# Reshaping a minibinder for a bacterial ferredoxin

Our target was a bacterial ferredoxin: MAAKATILPENVSGRFSVNSECIDCDLCRQEAPANFTREKMKGYSYVSKQPANEAEQEQCEAALQTCPVDAIAKG

Our starting binder was this: SSSREEEDDALVDELAPAFYKNYKKNLKKAGIGLSEEEIEEAFKDLLKKVKKKVKKELKDVASEDELRVIARIMTDETLESIKKLQ

Every structure and every effect on binding here was predicted by computer, not measured.

## Round 1: E14K

We began with E14K in the binder's first helix, where the glutamate had no steady contact with the target. This binder was predicted to outbind the starting design, so it became the reference, our best design so far. The lysine only grazed target P68 and V69. Perhaps a positive charge suited this acidic target, but the contacts explained little.

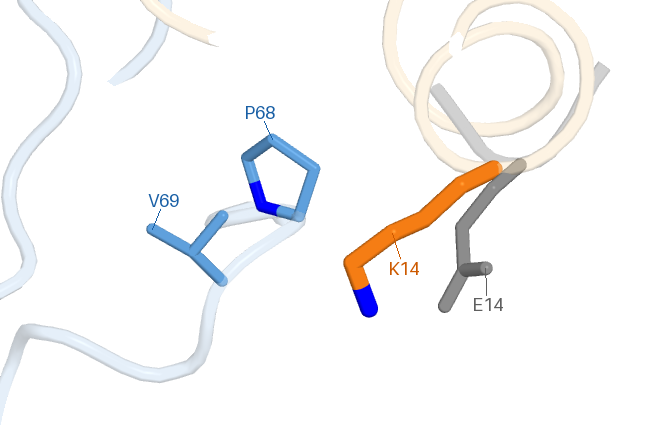
E14K beside target P68 and V69, with the old side chain gray, the new one orange and target residues blue. Each close-up shows one of several predicted models, with close polar atoms joined by dashes; a bond that most other predictions lack is treated as absent in the text.

## Round 2: N22V

Next came N22V. The asparagine rested on target L27 and hydrogen-bonded to Q30. Next to the reference, the variant was predicted to bind about equally well, and we kept N22. Valine lay against target L27, Q30 and E31, while binder T75 reached target D26. The added packing may have offset the lost hydrogen bond.

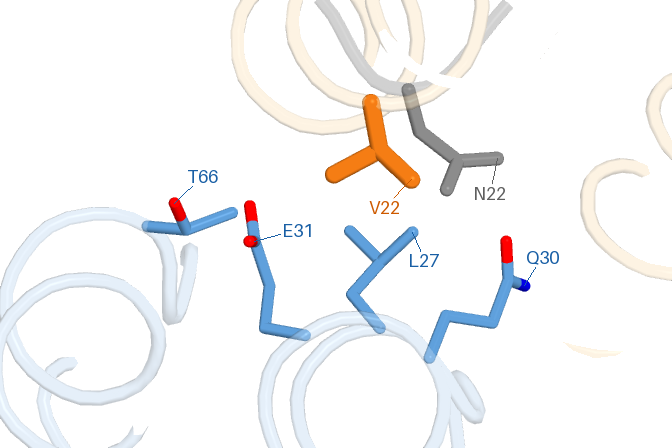
N22V with target L27, Q30, E31 and T66.

## Round 3: N22F, L47K, L79K

Three swaps came together: N22F, again beside target L27 and Q30, and L47K and L79K, at leucines with no steady target contact. The predicted outcome was a steep decline. F22 packed on target L27 and Q30, K47 made no steady contact, and K79 formed a salt bridge with target D26. However, binder F19 lost target C25, and binder N26 lost its hydrogen bond to Q30. The ring may have crowded its neighbors, though the lysines could share the blame.

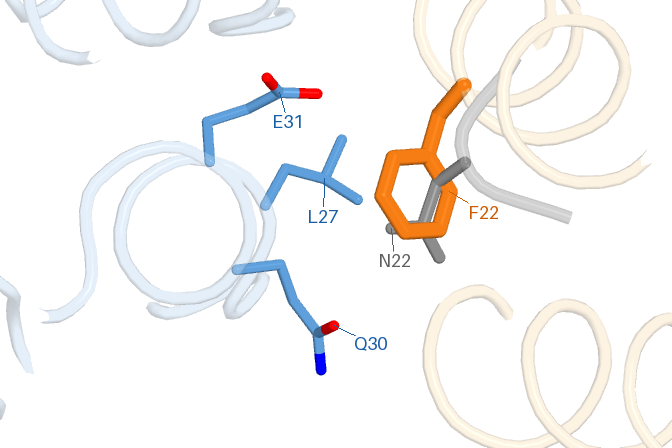
N22F with target L27, Q30 and E31.

## Round 4: A18S, L46I, T75M

Now take A18S, L46I and T75M. A18 sat on target P68, L46 had no steady contact, and T75, in the third helix, hydrogen-bonded to the target's C25 backbone. This binder was predicted to outbind the reference and replaced it, carrying all three swaps forward alongside E14K.

S18 hydrogen-bonded to the target's T66 backbone and packed on T66 and P68. M75 settled on target L27, and I46 stayed out of the interface. Binder R72 gave up its bonds to target D24 but escaped the like charge of target R29. The new packing and hydrogen bond plausibly helped, though no swap could be credited alone.

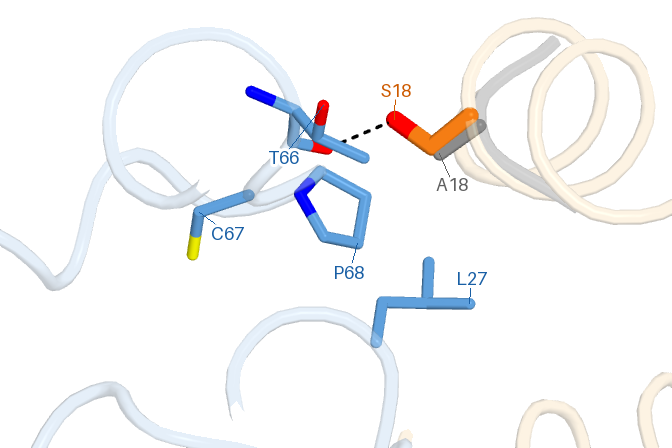
A18S with target L27, T66, C67 and P68.

## Round 5: L15I, K25N, L67D

Then came L15I, K25N and L67D. Both leucines touched target I23, L15 also touched P68, and K25 formed a salt bridge with target E31. Next to the reference, the variant was predicted to bind far worse.

The binder shifted. I15 kept only target P68, N25 hydrogen-bonded to Q30, and D67 approached the like-charged target D70. Binder R68 lost its backbone hydrogen bonds. New polar contacts from binder K21 and N22 apparently could not compensate for the disruption around target I23.

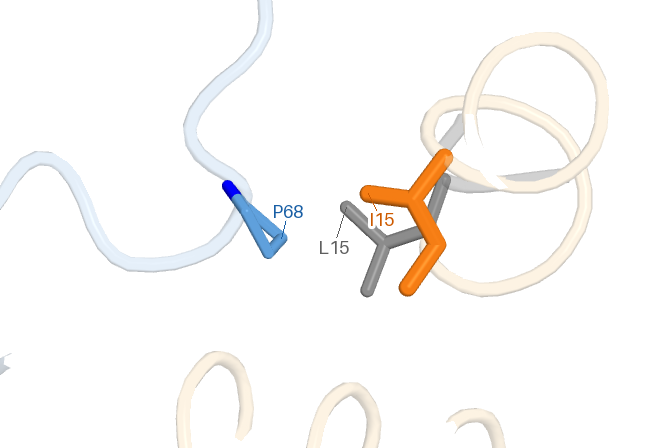
L15I with target P68, the old binder overlaid on the new pose.

## Round 6: S18T, K21G, R68K

Here the swaps were S18T, K21G and R68K. S18 bonded to target T66, and K21 brushed Q65. R68 lay on target I23 and hydrogen-bonded to the backbone of C22 and G43. The outcome was a large drop in predicted binding.

T18 and K68 kept their packing but lost the hydrogen bonds, G21 made no steady contact, and binder R72 paired with target D24 and D26. Lysine's charge probably could not replace arginine's broad fan of hydrogen-bond donors, although glycine might also have loosened the helix.

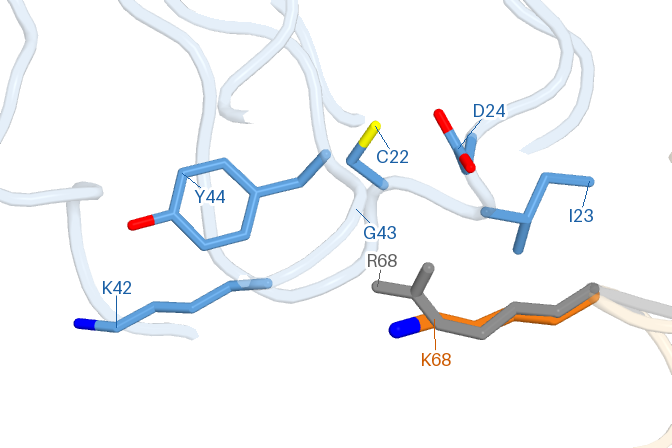
R68K with target C22, I23, D24 and K42 to Y44.

## Round 7: K14M, R68T, A71E

We moved to K14M, R68T and A71E. K14 grazed target P68 and V69, R68 held the C22 and G43 backbone, and A71 nestled against I23 and C25. This binder was predicted to underperform the reference badly. No reliable arrangement emerged, so there were no contacts to read. Threonine was probably too short, and glutamate too large and charged for alanine's niche.

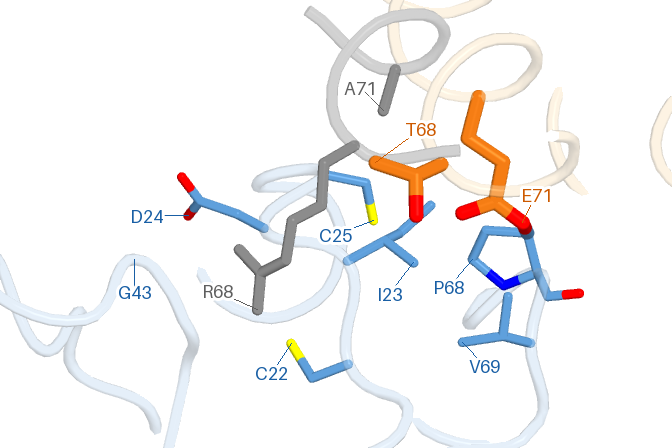
R68T and A71E with target C22 to C25, G43, P68 and V69.

## Round 8: S18T, R68F, A71V

S18T, R68F and A71V changed the residues facing target T66, the C22 and G43 backbone, and C25, respectively. Next to the reference, the variant was expected to bind far worse. Its placement was uncertain. Phenylalanine's side chain offered no hydrogen-bond donors, which was one possible cause.

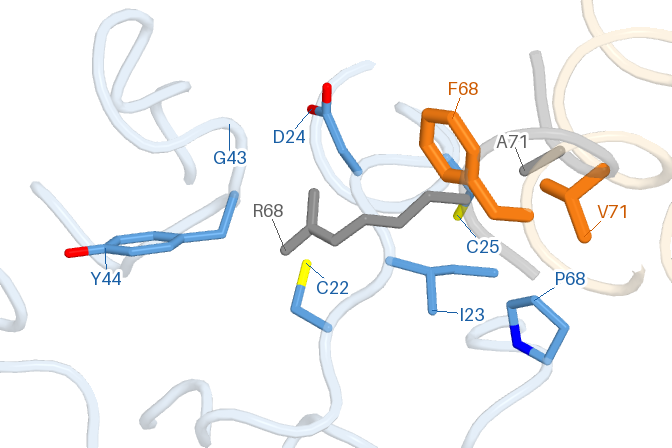
R68F and A71V with target C22 to C25, G43, Y44 and P68.

## Round 9: S18L, F19V, R68M

With S18L, F19V and R68M, we again altered the partners of target T66 and of C22 and G43, plus F19, which covered target C25 and L27. The predicted result was a sharp decline. The binder could not be placed with confidence, perhaps because both polar anchors and aromatic packing went at once.

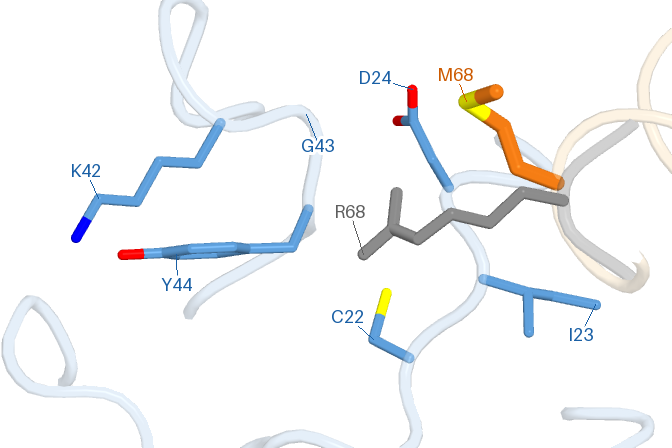
R68M overlaid on the earlier pose, with target C22 to D24 and K42 to Y44.

## Round 10: R68I

R68I alone replaced the arginine that spanned target C22, I23 and G43. This binder was predicted to fall far short of the reference. No trustworthy complex appeared. Since this single swap was enough, losing R68 could also have accounted for rounds 6 to 9.

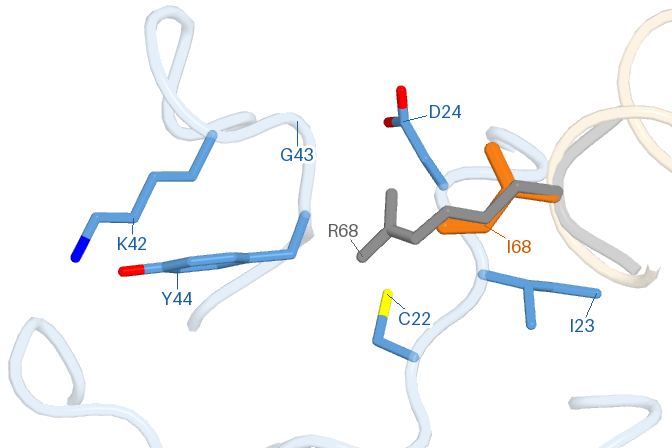
R68I overlaid on the earlier pose, with target C22 to D24 and K42 to Y44.

## Round 11: R68H

What about R68H, facing that same target loop backbone? Next to the reference, the variant was predicted to bind much worse. Histidine hydrogen-bonded to the target's I23 backbone and packed on D24, but it seemed too short to bridge C22 and G43.

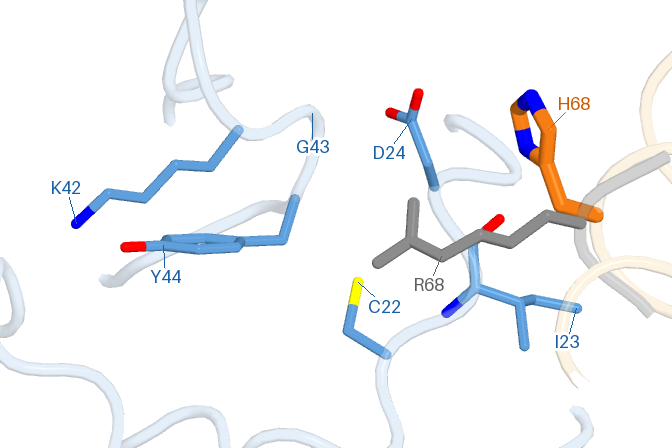
R68H with target C22 to D24 and K42 to Y44.

## Round 12: F19W, R68F, M75A

Next were F19W, R68F and M75A. F19 and M75 shared target L27, while R68 gripped C22 and G43. Predicted binding declined steeply. The binder docked differently: W19 made a backbone-to-backbone hydrogen bond with target P68, F68 lay across C25, D26, L27 and Q30, and A75 met T66. Too little may have remained to hold the original orientation.

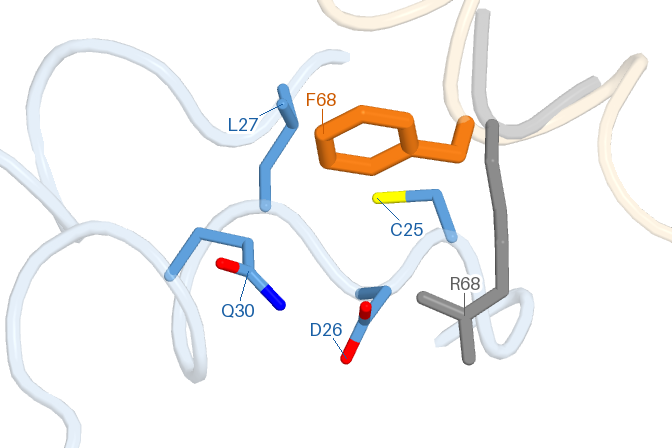
R68F with target C25, D26, L27 and Q30, the old binder overlaid on the new pose.

## Round 13: R68L

R68L put leucine where arginine had packed on target I23 and bonded to the nearby backbone. This binder was expected to underperform the reference by a wide margin. Leucine only skimmed I23, while binder R72 paired with target D24 but neared the like-charged R38. Hydrophobic bulk was apparently no substitute for arginine's reach and donors.

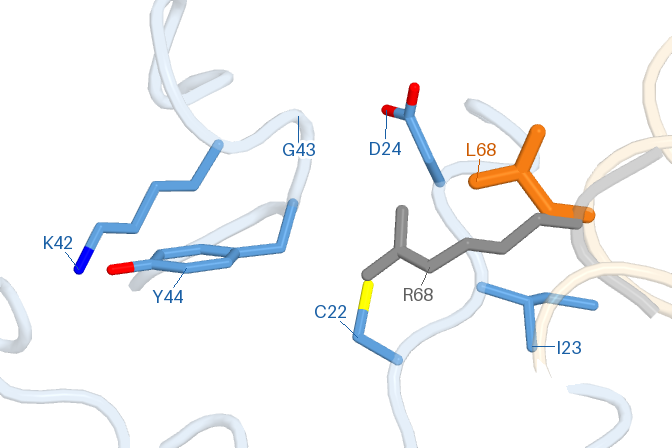
R68L with target C22 to D24 and K42 to Y44.

## Round 14: L67E

One position over, L67E replaced a leucine resting on target I23. Next to the reference, the variant was predicted to bind worse. Glutamate still touched I23, so the likely cost was a negative charge beside a hydrophobic side chain on an acidic target.

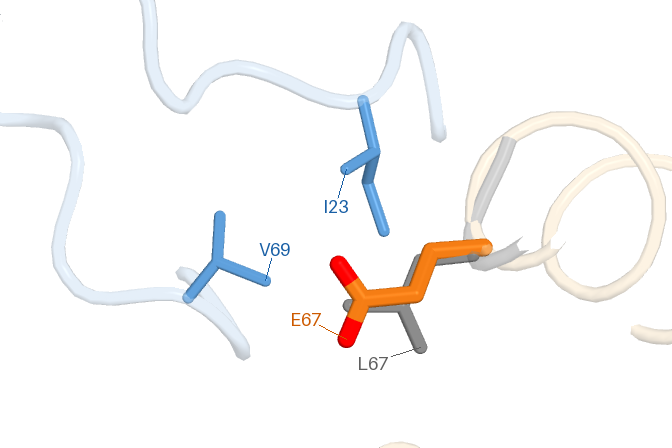
L67E with target I23 and V69.

## Round 15: N22Y, K25R, R68L

N22Y, K25R and R68L changed the partners of target Q30, E31 and the C22 and G43 backbone, respectively. The predicted outcome was a major decline.

Y22 packed on target L27, Q30 and E31, R25 kept the salt bridge and reached A62, and L68 brushed I23 and D24. Binder K21 and M75 gained contacts, while binder L15, F19 and N26 lost some. R68L had been costly alone, so it could explain the result.

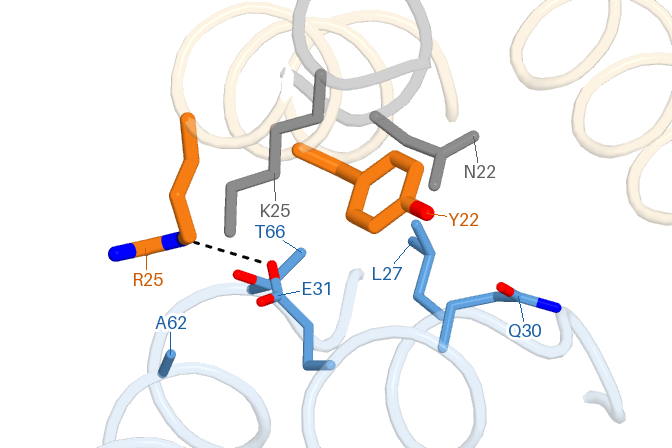
N22Y and K25R with target L27, Q30, E31, A62 and T66.

## Round 16: F19A, K25R, R68D

Then came F19A, K25R and R68D, at residues touching target C25 and L27, E31, and the C22 and G43 backbone. This binder was predicted to trail the reference badly, and no dependable arrangement was found. Aspartate likely suited the backbone oxygens poorly, and alanine removed the aromatic cover.

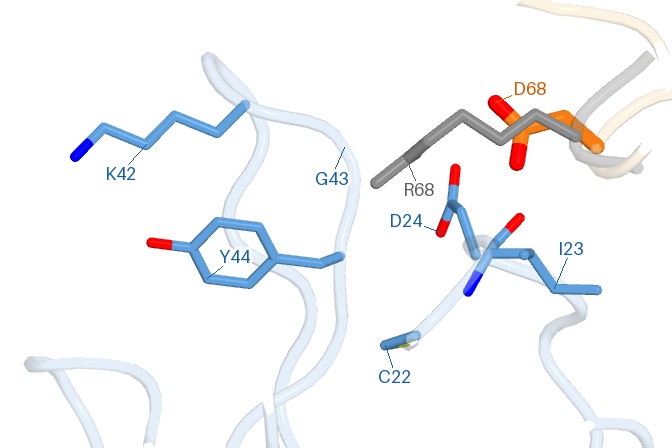
R68D with target C22 to D24 and K42 to Y44.

## Round 17: S18F

S18F replaced the serine that bonded to target T66 and touched P68. Next to the reference, the variant was predicted to bind about equally well, so serine stayed. The ring spread over target T66, C67 and P68, suggesting that broader packing could stand in for the hydrogen bond.

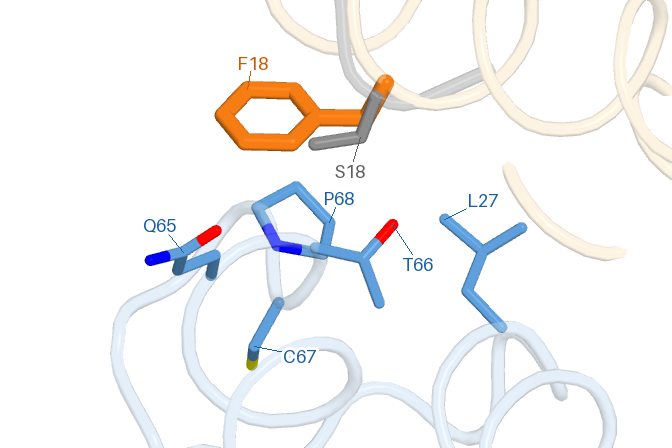
S18F with target L27 and Q65 to P68.

## Round 18: S18I, N22Y, L67I

S18I, N22Y and L67I altered the residues against target T66 and P68, L27 and Q30, and I23. The outcome was a large predicted decline. Even with R68 intact, the binder's placement was unreliable. Branched isoleucines or the bulky tyrosine may have fitted poorly, but no contacts could tell us which.

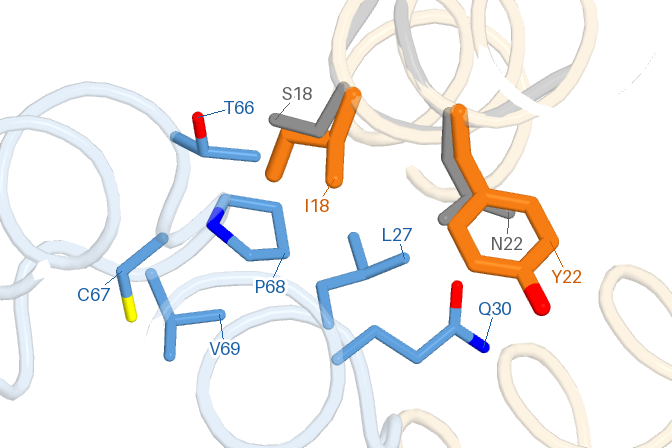
S18I and N22Y overlaid on the earlier pose, with target L27, Q30 and T66 to V69.

## What the predictions favor

The best design overall came from round 4, with E14K, A18S, L46I and T75M. It was predicted to bind far better than the starting design, through a confidently modelled interface.

Its sequence was: SSSREEEDDALVDKLAPSFYKNYKKNLKKAGIGLSEEEIEEAFKDILKKVKKKVKKELKDVASEDELRVIARIMMDETLESIKKLQ

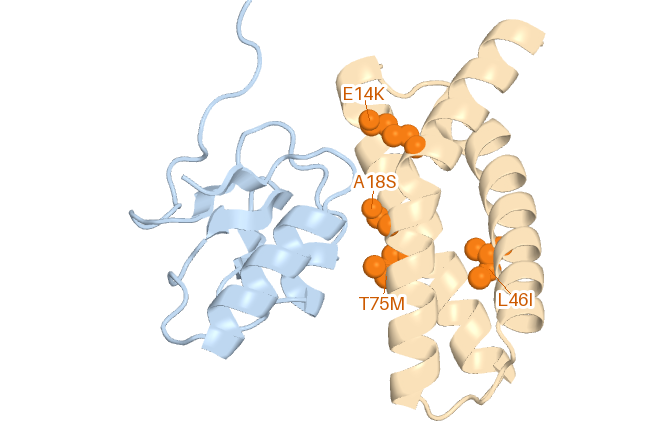
The final complex, with the target pale blue, the binder pale orange and changed side chains as orange spheres.

Above all, the predictions favored arginine at binder position 68, lying on target I23 and bonding to the C22 and G43 backbone. Every variant without it fared far worse.

Around it, they favored hydrophobic cover for target I23, C25, L27 and P68, supplied by binder L15, F19, L67, A71 and M75, although only position 67 was tested alone. Binder position 18 accepted serine or phenylalanine, and position 22 asparagine or valine. Binder N26 and K25 supplied polar partners for target Q30 and E31, and lysine beat glutamate at position 14.

The predictions argued against replacing R68 or placing an acid at binder position 67. More tentatively, since these swaps came only in combinations, they discouraged aromatic rings at 22, shrinking F19 and enlarging A71.